User: The site on this target, a bacterial chorismate mutase, features a lone tyrosine among helical residues, many of them charged. How do substitutions in a nanobody affect binding there?

Target: MKKLETLRHSLDNLDSALISILSERFKLTYEVGVFKAENNLPSVDEERERKQFERIKQLAGNHGLEPEIAVKVLRLIIDEVVEKHKKIQEKTEIALSTGVTIDGNNRQ

Starting nanobody: QVQLQESGGGLVQAGGSLRLSCAKSGRSSGIIAMGWFRQAPGKEREFVAAITWSGTRSNYADSVKGRFTILRDKGMNTAYLQMNSLEPEDTAVYYCAAVELDPRDLDPEVFWGQGTQVTVSS

This is the structural model for those sequences.
């Protein structure tokens, strides 16, 4: 029981670190989304995605992690980032075209 | 919290020019755009111009295109509205606005200045 509790405590610490890294990653991708919207760049960049998946597979292999697990995690993250980028682009267009209102009921 | 302060309003003759300034202060990590609105007595507030936070893209109401220019000074946290060829119909209280997105859920929030009076006499 003490061994299991020690392992679970270590897992809890790793989960905290993982969430911290993920949070910082989303902060950076938010800045990327704003840059894309300001410059009319597409939310999806297939060549960048291809390179990211190639890199994550190599990183997983080098660290003894099954590459398929790393690919699934990265796919989930990228899909969420792309959805956020699309929303940022839409809200930027609204702010520029109808004034600064972002929702459909604020015209003041 | 974002705070906006307008300046540069006043009385000017038709055909004249004014430059409005809007200084932003306070913490902000999510501003995507700044803009100008105006409200004449007895009328609804209307869009005048907007510009992206970096200053790369701008847009104008048709009624002011070619006469008004919105500019950003990123180093000074300031947006400007250069108003040329002013007409009596431009008389209004001019409001600066800024749009901020929450980076987590992208909910928008609009911040408004107190307004500055522009009066264009015949």
């Amino acid at each position: 029981m003490k061994k299991l509790e020690t392992l679970r405590h270590s897992l809890d610490n790793l989960d905290s670190a993982l969430i911290s890294i993920l949070s910082e990653r989303f902060k950076l991708t938010y800045e990327v989304g704003v840059f894309k919207a300001e410059n009319n760049l597409p939310s999806v960049d297939e060549e960048r995605e291809r390179k990211q998946f190639e890199r994550i597979k190599q990183l997983a292999g080098n660290h003894g992690l099954e590459p398929e697990i790393a690919v699934k995690v990265l796919r989930l993250i990228i899909d969420e980032v792309v959805e956020k980028h699309k929303k940022i682009q839409e809200k930027t267009e609204i702010a520029l075209s109808t004034g600064v209102t972002i929702d459909g009921n604020n015209r003041q | 919290q974002v705070q906006l302060q307008e300046s540069g309003g006043g009385l000017v003759q038709a055909g004249g020019s004014l430059r409005l300034s809007c200084a932003k202060s306070g913490r902000s990590s999510g501003i995507i755009a700044m803009g100008w609105f105006r409200q004449a007595p007895g009328k609804e507030r209307e869009f005048v111009a907007a510009i992206t936070w970096s200053g790369t893209r701008s847009n104008y109401a048709d009624s002011v295109k070619g006469r008004f220019t919105i500019l950003r000074d990123k180093g000074m946290n300031t947006a400007y509205l250069q108003m040329n060829s002013l007409e009596p119909e431009d008389t209004a209280v001019y409001y600066c606005a800024a749009v901020e997105l929450d980076p987590r859920d992208l909910d928008p929030e609009v911040f408004w200045g107190q307004g500055t009076q522009v009066t264009v006499s015949s």

Model: The structures and binding effects described here all come from prediction, not measurement. Numbering runs sequentially along each chain, with no antibody scheme. The tyrosine is the target's Y30. Each round changes one binder residue in the incumbent, the best design so far.

User: Binder P103, in CDR3, rests against target Y30. In what direction, if any, would P103L move binding?

Model: In neither; predicted binding stays put. Leucine also lies against Y30, so either nonpolar side chain seems to serve. The starting design remains the incumbent.

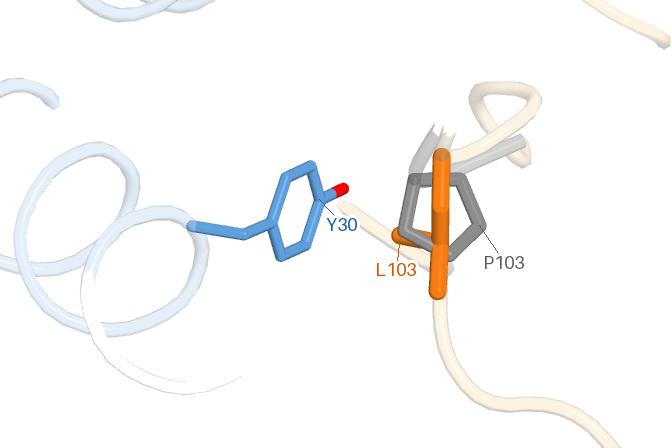
P103L beside target Y30, with the old side chain gray, the new one orange and target residues blue. In every panel, a dashed line is a polar contact in that particular model; the discussion ignores those that don't recur across predictions.

User: I32, in the binder's CDR1, packs against target K91. Does the I32S variant bind more tightly than the incumbent?

Model: No; predicted binding is far weaker, and the variant cannot be placed reliably on the target. Small, polar serine probably cannot replace isoleucine against the lysine's hydrocarbon stem, or in supporting the binder's own loops.

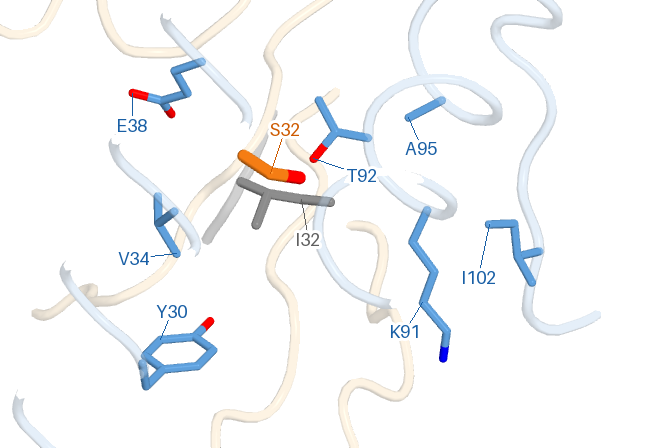
I32S with target residues including Y30, K91 and T92.

User: Binder V99, in CDR3, touches target V100. Statement: V99S would impair recognition of the target. True?

Model: Not true; predicted recognition stays steady. Serine only grazes target A95 and V100, and a few contacts elsewhere lapse, including the backbone hydrogen bond from binder G30 to target Y30. Valine apparently contributes little here. The incumbent stays.

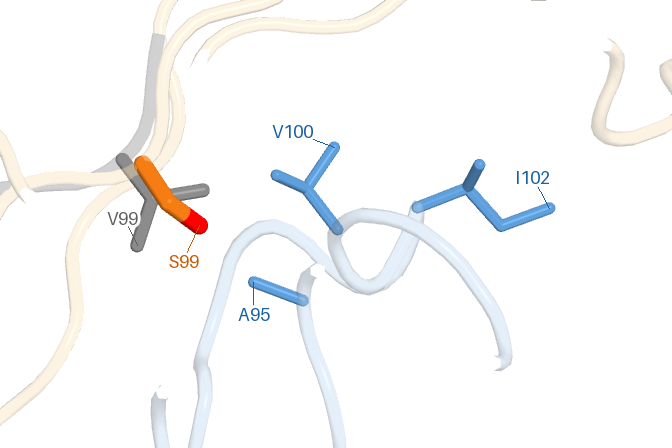
V99S with target A95, V100 and I102.

User: A50, in the binder's CDR2, sits against target L96. True or false: with A50V, the binder no longer binds as well as the incumbent.

Model: False; it is predicted to bind just as well. Valine keeps the L96 contact, while binder N59 stops packing there, so the extra bulk may simply trade one contact for another. It is not kept.

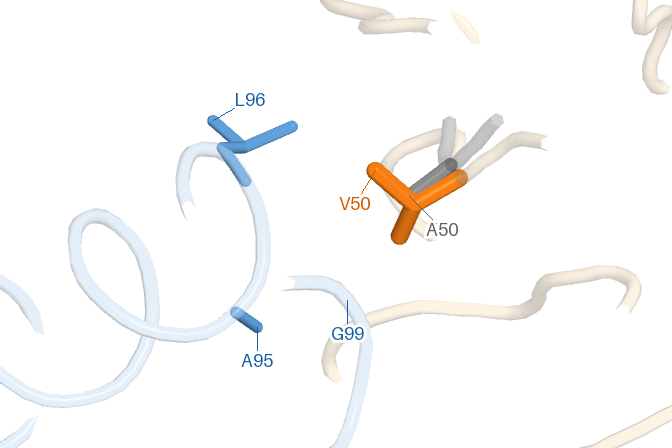
A50V with target A95, L96 and G99.

User: Binder S54, in CDR2, hydrogen-bonds to target E38 through both backbone and side chain. Does S54F weaken or strengthen the association?

Model: Neither, in the predictions. Phenylalanine keeps the backbone bond and lies against target V34, F35 and E38, while binder T52, W53 and G55 gain hydrogen bonds to E38. These may only offset the missing hydroxyl. Serine stays.

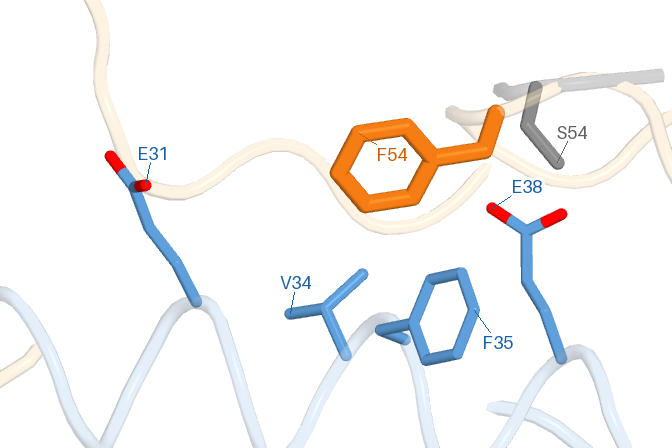
S54F with target E31, V34, F35 and E38.

User: Binder S58 only brushes target L96. Which way, if any, would S58G move binding?

Model: Predicted binding holds level. Glycine is equally marginal to L96, suggesting that this side chain does little at the interface. The incumbent is unchanged.

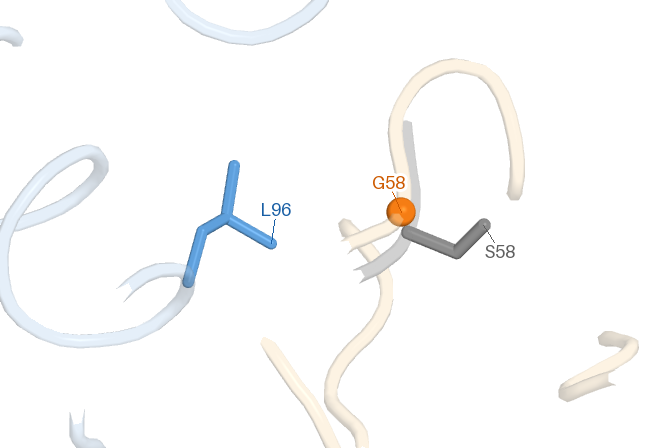
S58G with target L96.

User: L101, in the binder's CDR3, packs against target I88 and K91. Does L101V bind more tightly than the incumbent?

Model: No; modelled binding is weaker. Valine keeps K91 and gains a backbone hydrogen bond to target Y30, but loses I88, and binder A97 and V99 lose contact with target V100. Leucine's longer reach probably matters for covering I88.

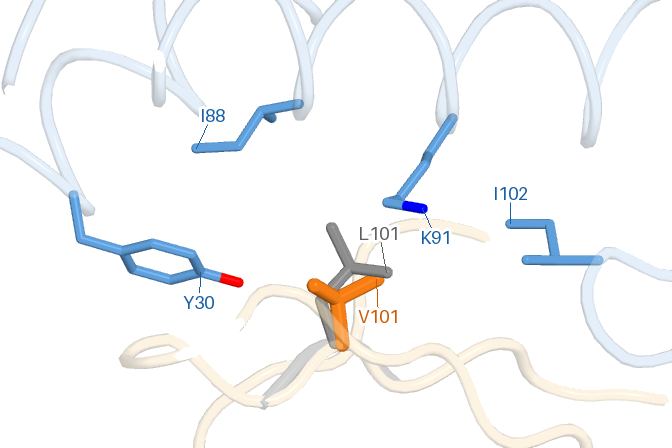
L101V with target Y30, I88, K91 and I102.

User: Binder L106 nestles among target Y30, K84, K87 and I88. Statement: L106D would impair recognition. True?

Model: True; predicted recognition is severely impaired, and no dependable bound arrangement emerges. Two nearby lysines might seem to invite an acid, but their stems, with the tyrosine and isoleucine, probably form a greasy patch where burying a charge is costly.

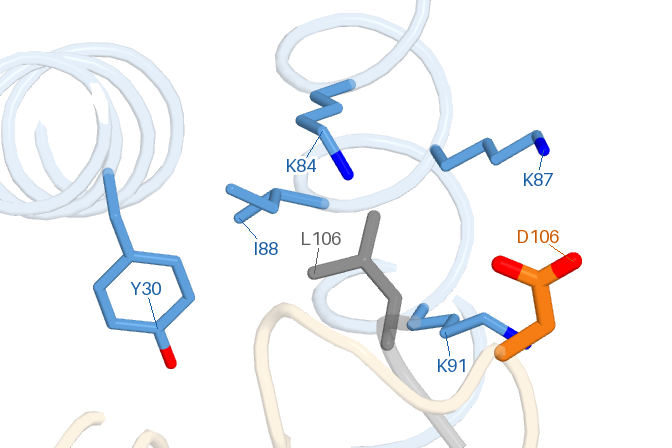
L106D laid onto the earlier design's pose, with target Y30, K84, K87, I88 and K91.

User: P108, in the binder's CDR3, touches target I102. True or false: with P108L, the binder no longer binds as well as the incumbent.

Model: False; it is predicted to bind better. Leucine packs against target K91 and I94 instead. Binder V99 now meets target A95, binder L101 makes a backbone hydrogen bond to target Y30, and binder E109 reaches target R107, though some contacts go, including binder I32 with K91. A longer nonpolar side chain and a freer backbone plausibly seat the loop better on the helix. The P108L variant becomes the incumbent.

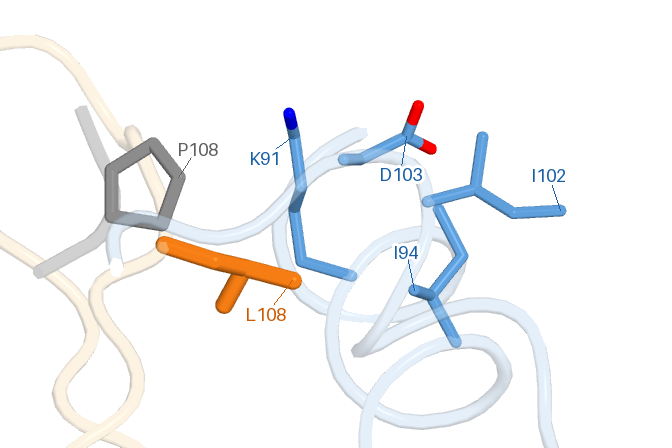
P108L with target K91, I94, I102 and D103.

User: In this incumbent, CDR2 residue R57 forms a salt bridge with target E93, hydrogen-bonds to target N40 and the A37 backbone, and packs against E38, N40 and L96. Does R57S weaken or strengthen the association?

Model: It weakens the predicted association. Serine manages only a hydrogen bond to the E38 backbone, and binder S54 loses its backbone bond to E38. Serine likely lacks both the length and the charge to tie these target residues together.

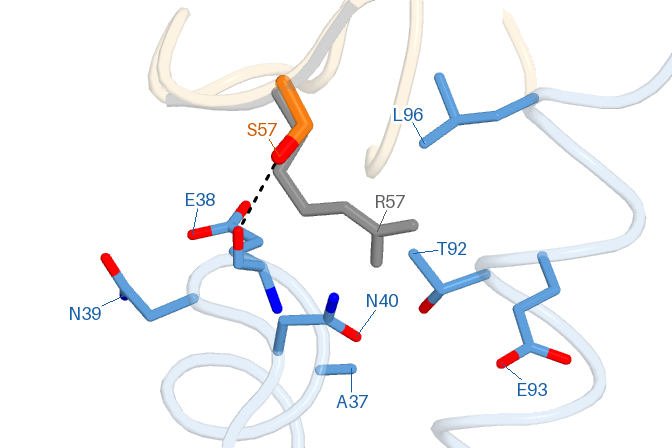
R57S with target residues including A37, E38, N40, E93 and L96.

User: Back at binder S54, with its hydrogen bonds to target E38, in what direction would S54R move binding, if at all?

Model: No direction, by prediction. Arginine packs against E38 and forms a salt bridge in place of serine's bonds, while binder E109 and F111 lose contact with target R107. An exposed ion pair may be worth no more than what it replaces. The incumbent stands.

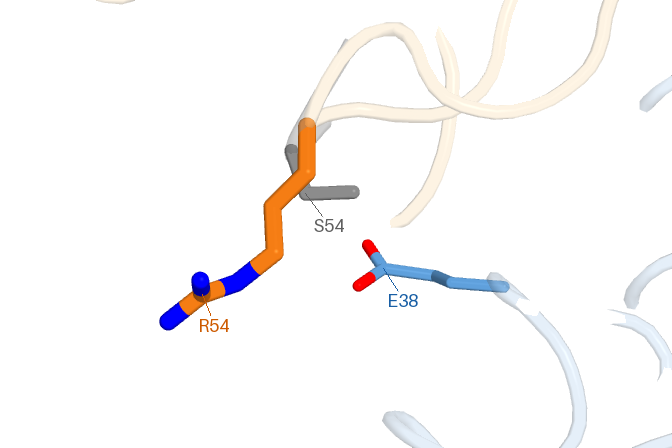
S54R with target E38.

User: Binder N59 packs against target L96 and hydrogen-bonds to its backbone. Does N59F bind more tightly than the incumbent?

Model: No; computed binding is much weaker. Phenylalanine still touches L96 but cannot make the hydrogen bond. Binder R57 also loses L96, binder F47 loses target T98, and binder L106 loses target Y30. The ring probably both removes a polar anchor and crowds its neighbours.

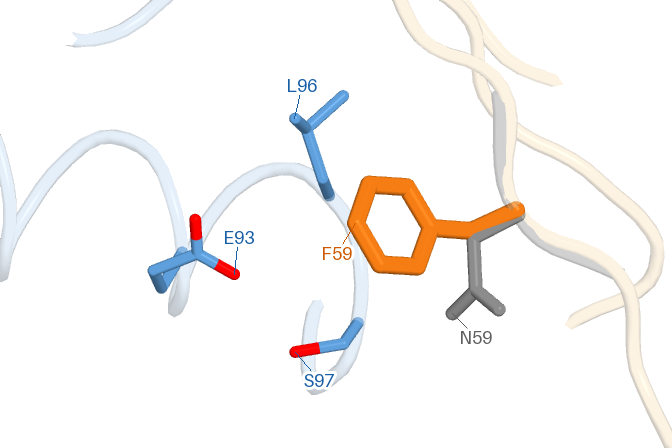
N59F with target E93, L96 and S97.

User: Binder T56 hydrogen-bonds to the backbone of target E38. Statement: T56S would impair recognition. True?

Model: Not true; recognition is expected to hold steady. Serine makes the same bond, so threonine's methyl group seems dispensable. Binder L101's bond to target Y30 and binder E109's salt bridge to target R107 lapse without evident cost. Threonine stays.

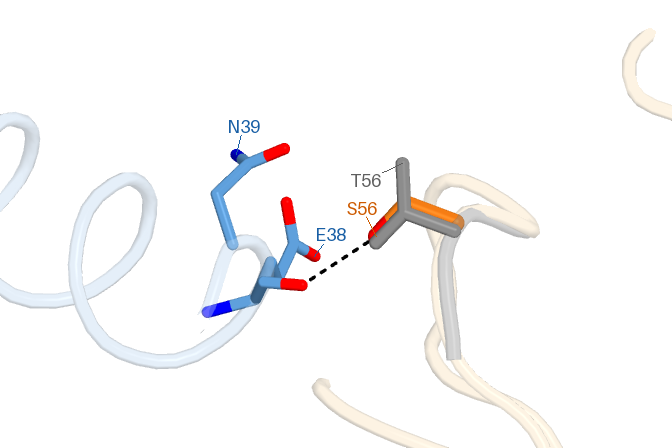
T56S with target E38 and N39.

User: Take binder R57 again, which links target A37, E38, N40, E93 and L96. True or false: with R57L, the binder no longer binds as well as the incumbent.

Model: True; it is predicted to bind less well. Leucine keeps the packing against E38 and L96 but loses the salt bridge and hydrogen bonds. Since serine also falls short, neither a small polar group nor nonpolar bulk appears to replace arginine's long reach and charged tip.

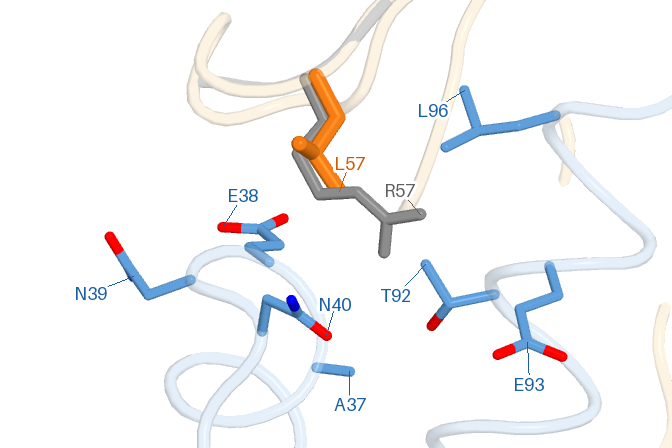
R57L with target residues including A37, E38, N40, E93 and L96.

User: Binder W53, in CDR2, makes only glancing contact with target E38. Does W53M weaken or strengthen the association?

Model: It does neither, as modelled. Methionine skims E38 too, so the large ring seems to add little to this interface. The incumbent remains.

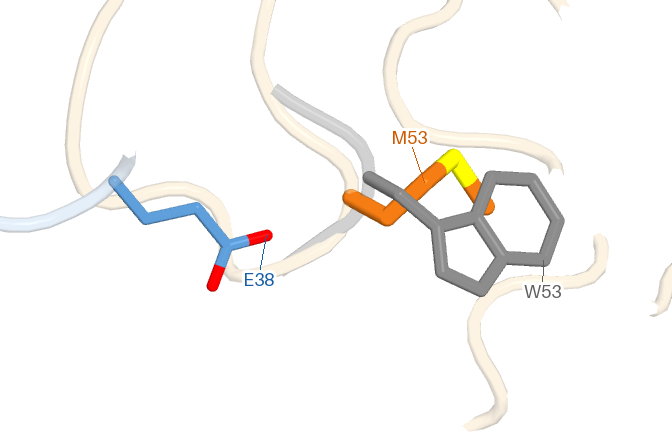
W53M with target E38.

User: Binder V99 now lies against target A95. Which way, if any, would V99F move binding?

Model: Upward, in the predictions. Phenylalanine packs against the same A95, and binder N59 gains target T98, while binder F47, F111 and W112 each lose a contact. The ring may fill the space beside the small alanine better, though the contacts alone do not explain the gain. V99F joins P108L in the new incumbent.

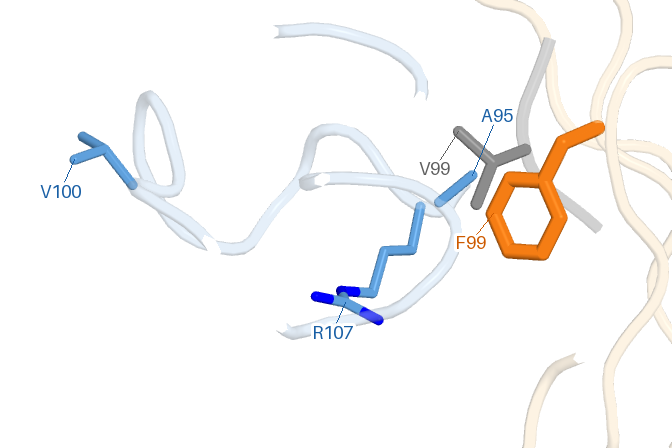
V99F with target A95, V100 and R107.

User: With binder F99 resting on target A95, does F99L bind more tightly than the incumbent?

Model: No; predicted binding is far weaker. Leucine still touches A95, and target T98 merely passes from binder N59 back to binder F47, which hardly explains so large a drop. With serine earlier matching valine, and both valine and leucine trailing phenylalanine, the ring's size or flat shape seems to matter more than greasiness.

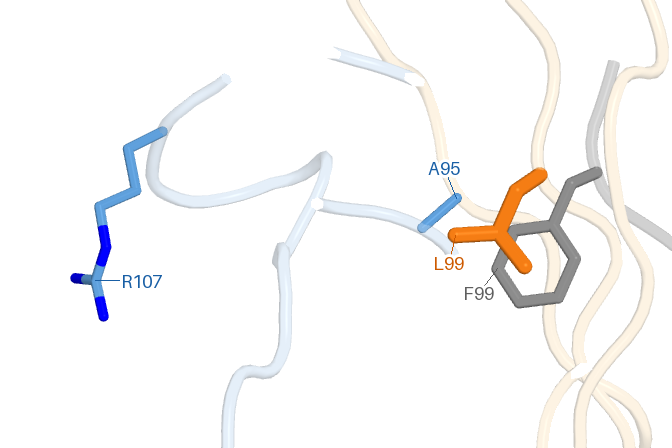
F99L with target A95 and R107.

User: Binder S54 still makes its hydrogen bonds to target E38. Statement: S54Y would impair recognition. True?

Model: True; predicted recognition is impaired. Like phenylalanine, tyrosine keeps the backbone bond and packs against target V34, F35 and E38. Some contacts return elsewhere, but binder R57 loses its hold on target N40. That could be the cost, although phenylalanine and arginine were neutral in earlier incumbents, so bulk alone is no explanation, and the added hydroxyl cannot be separated from the changed background.

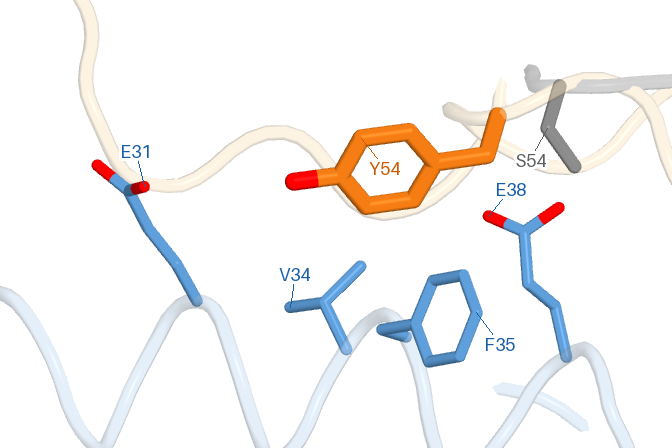
S54Y with target E31, V34, F35 and E38.

User: Which design comes out best overall?

Model: The one carrying P108L and V99F. It is predicted to bind far better than the starting nanobody, with moderate confidence in its modelled interface.

Final nanobody: QVQLQESGGGLVQAGGSLRLSCAKSGRSSGIIAMGWFRQAPGKEREFVAAITWSGTRSNYADSVKGRFTILRDKGMNTAYLQMNSLEPEDTAVYYCAAFELDPRDLDLEVFWGQGTQVTVSS

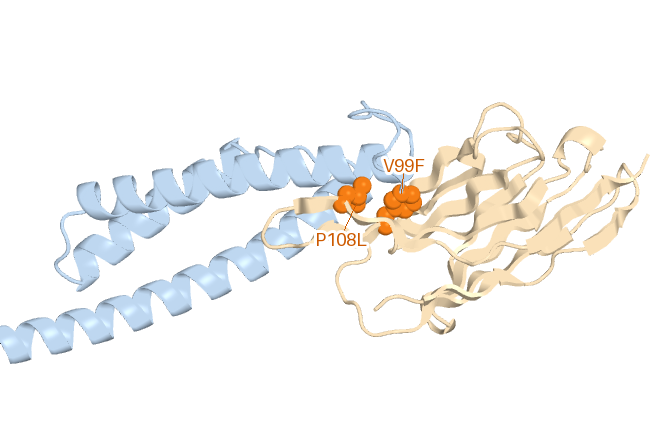
The whole final complex, with the target pale blue, the binder pale orange and the side chains that differ from the start as orange spheres.

User: What does this target want from a binder?

Model: The predictions favor nonpolar CDR3 side chains along the target's helices. Binder L101 and L106 cover target Y30, I88 and the neighbouring lysines, L108 meets target I94, and an aromatic ring at binder position 99 rests on target A95. In CDR1, isoleucine is preferred at 32, ending up against target T92.

In CDR2 they favor polar anchors: a long, positive R57 reaching target E93, N40 and the A37 backbone, and a compact N59 hydrogen-bonding to the backbone of target L96 and S97. Hydroxyl side chains at binder 54 and 56 suit target E38. Binder positions 50, 53, 56, 58 and 103 tolerate the substitutions tried, without predicted gain.

The predictions argue most strongly against an acid at binder 106, serine at 32, phenylalanine at 59 and leucine in place of F99. They also disfavor shortening L101, replacing R57 with serine or leucine, and putting tyrosine at 54.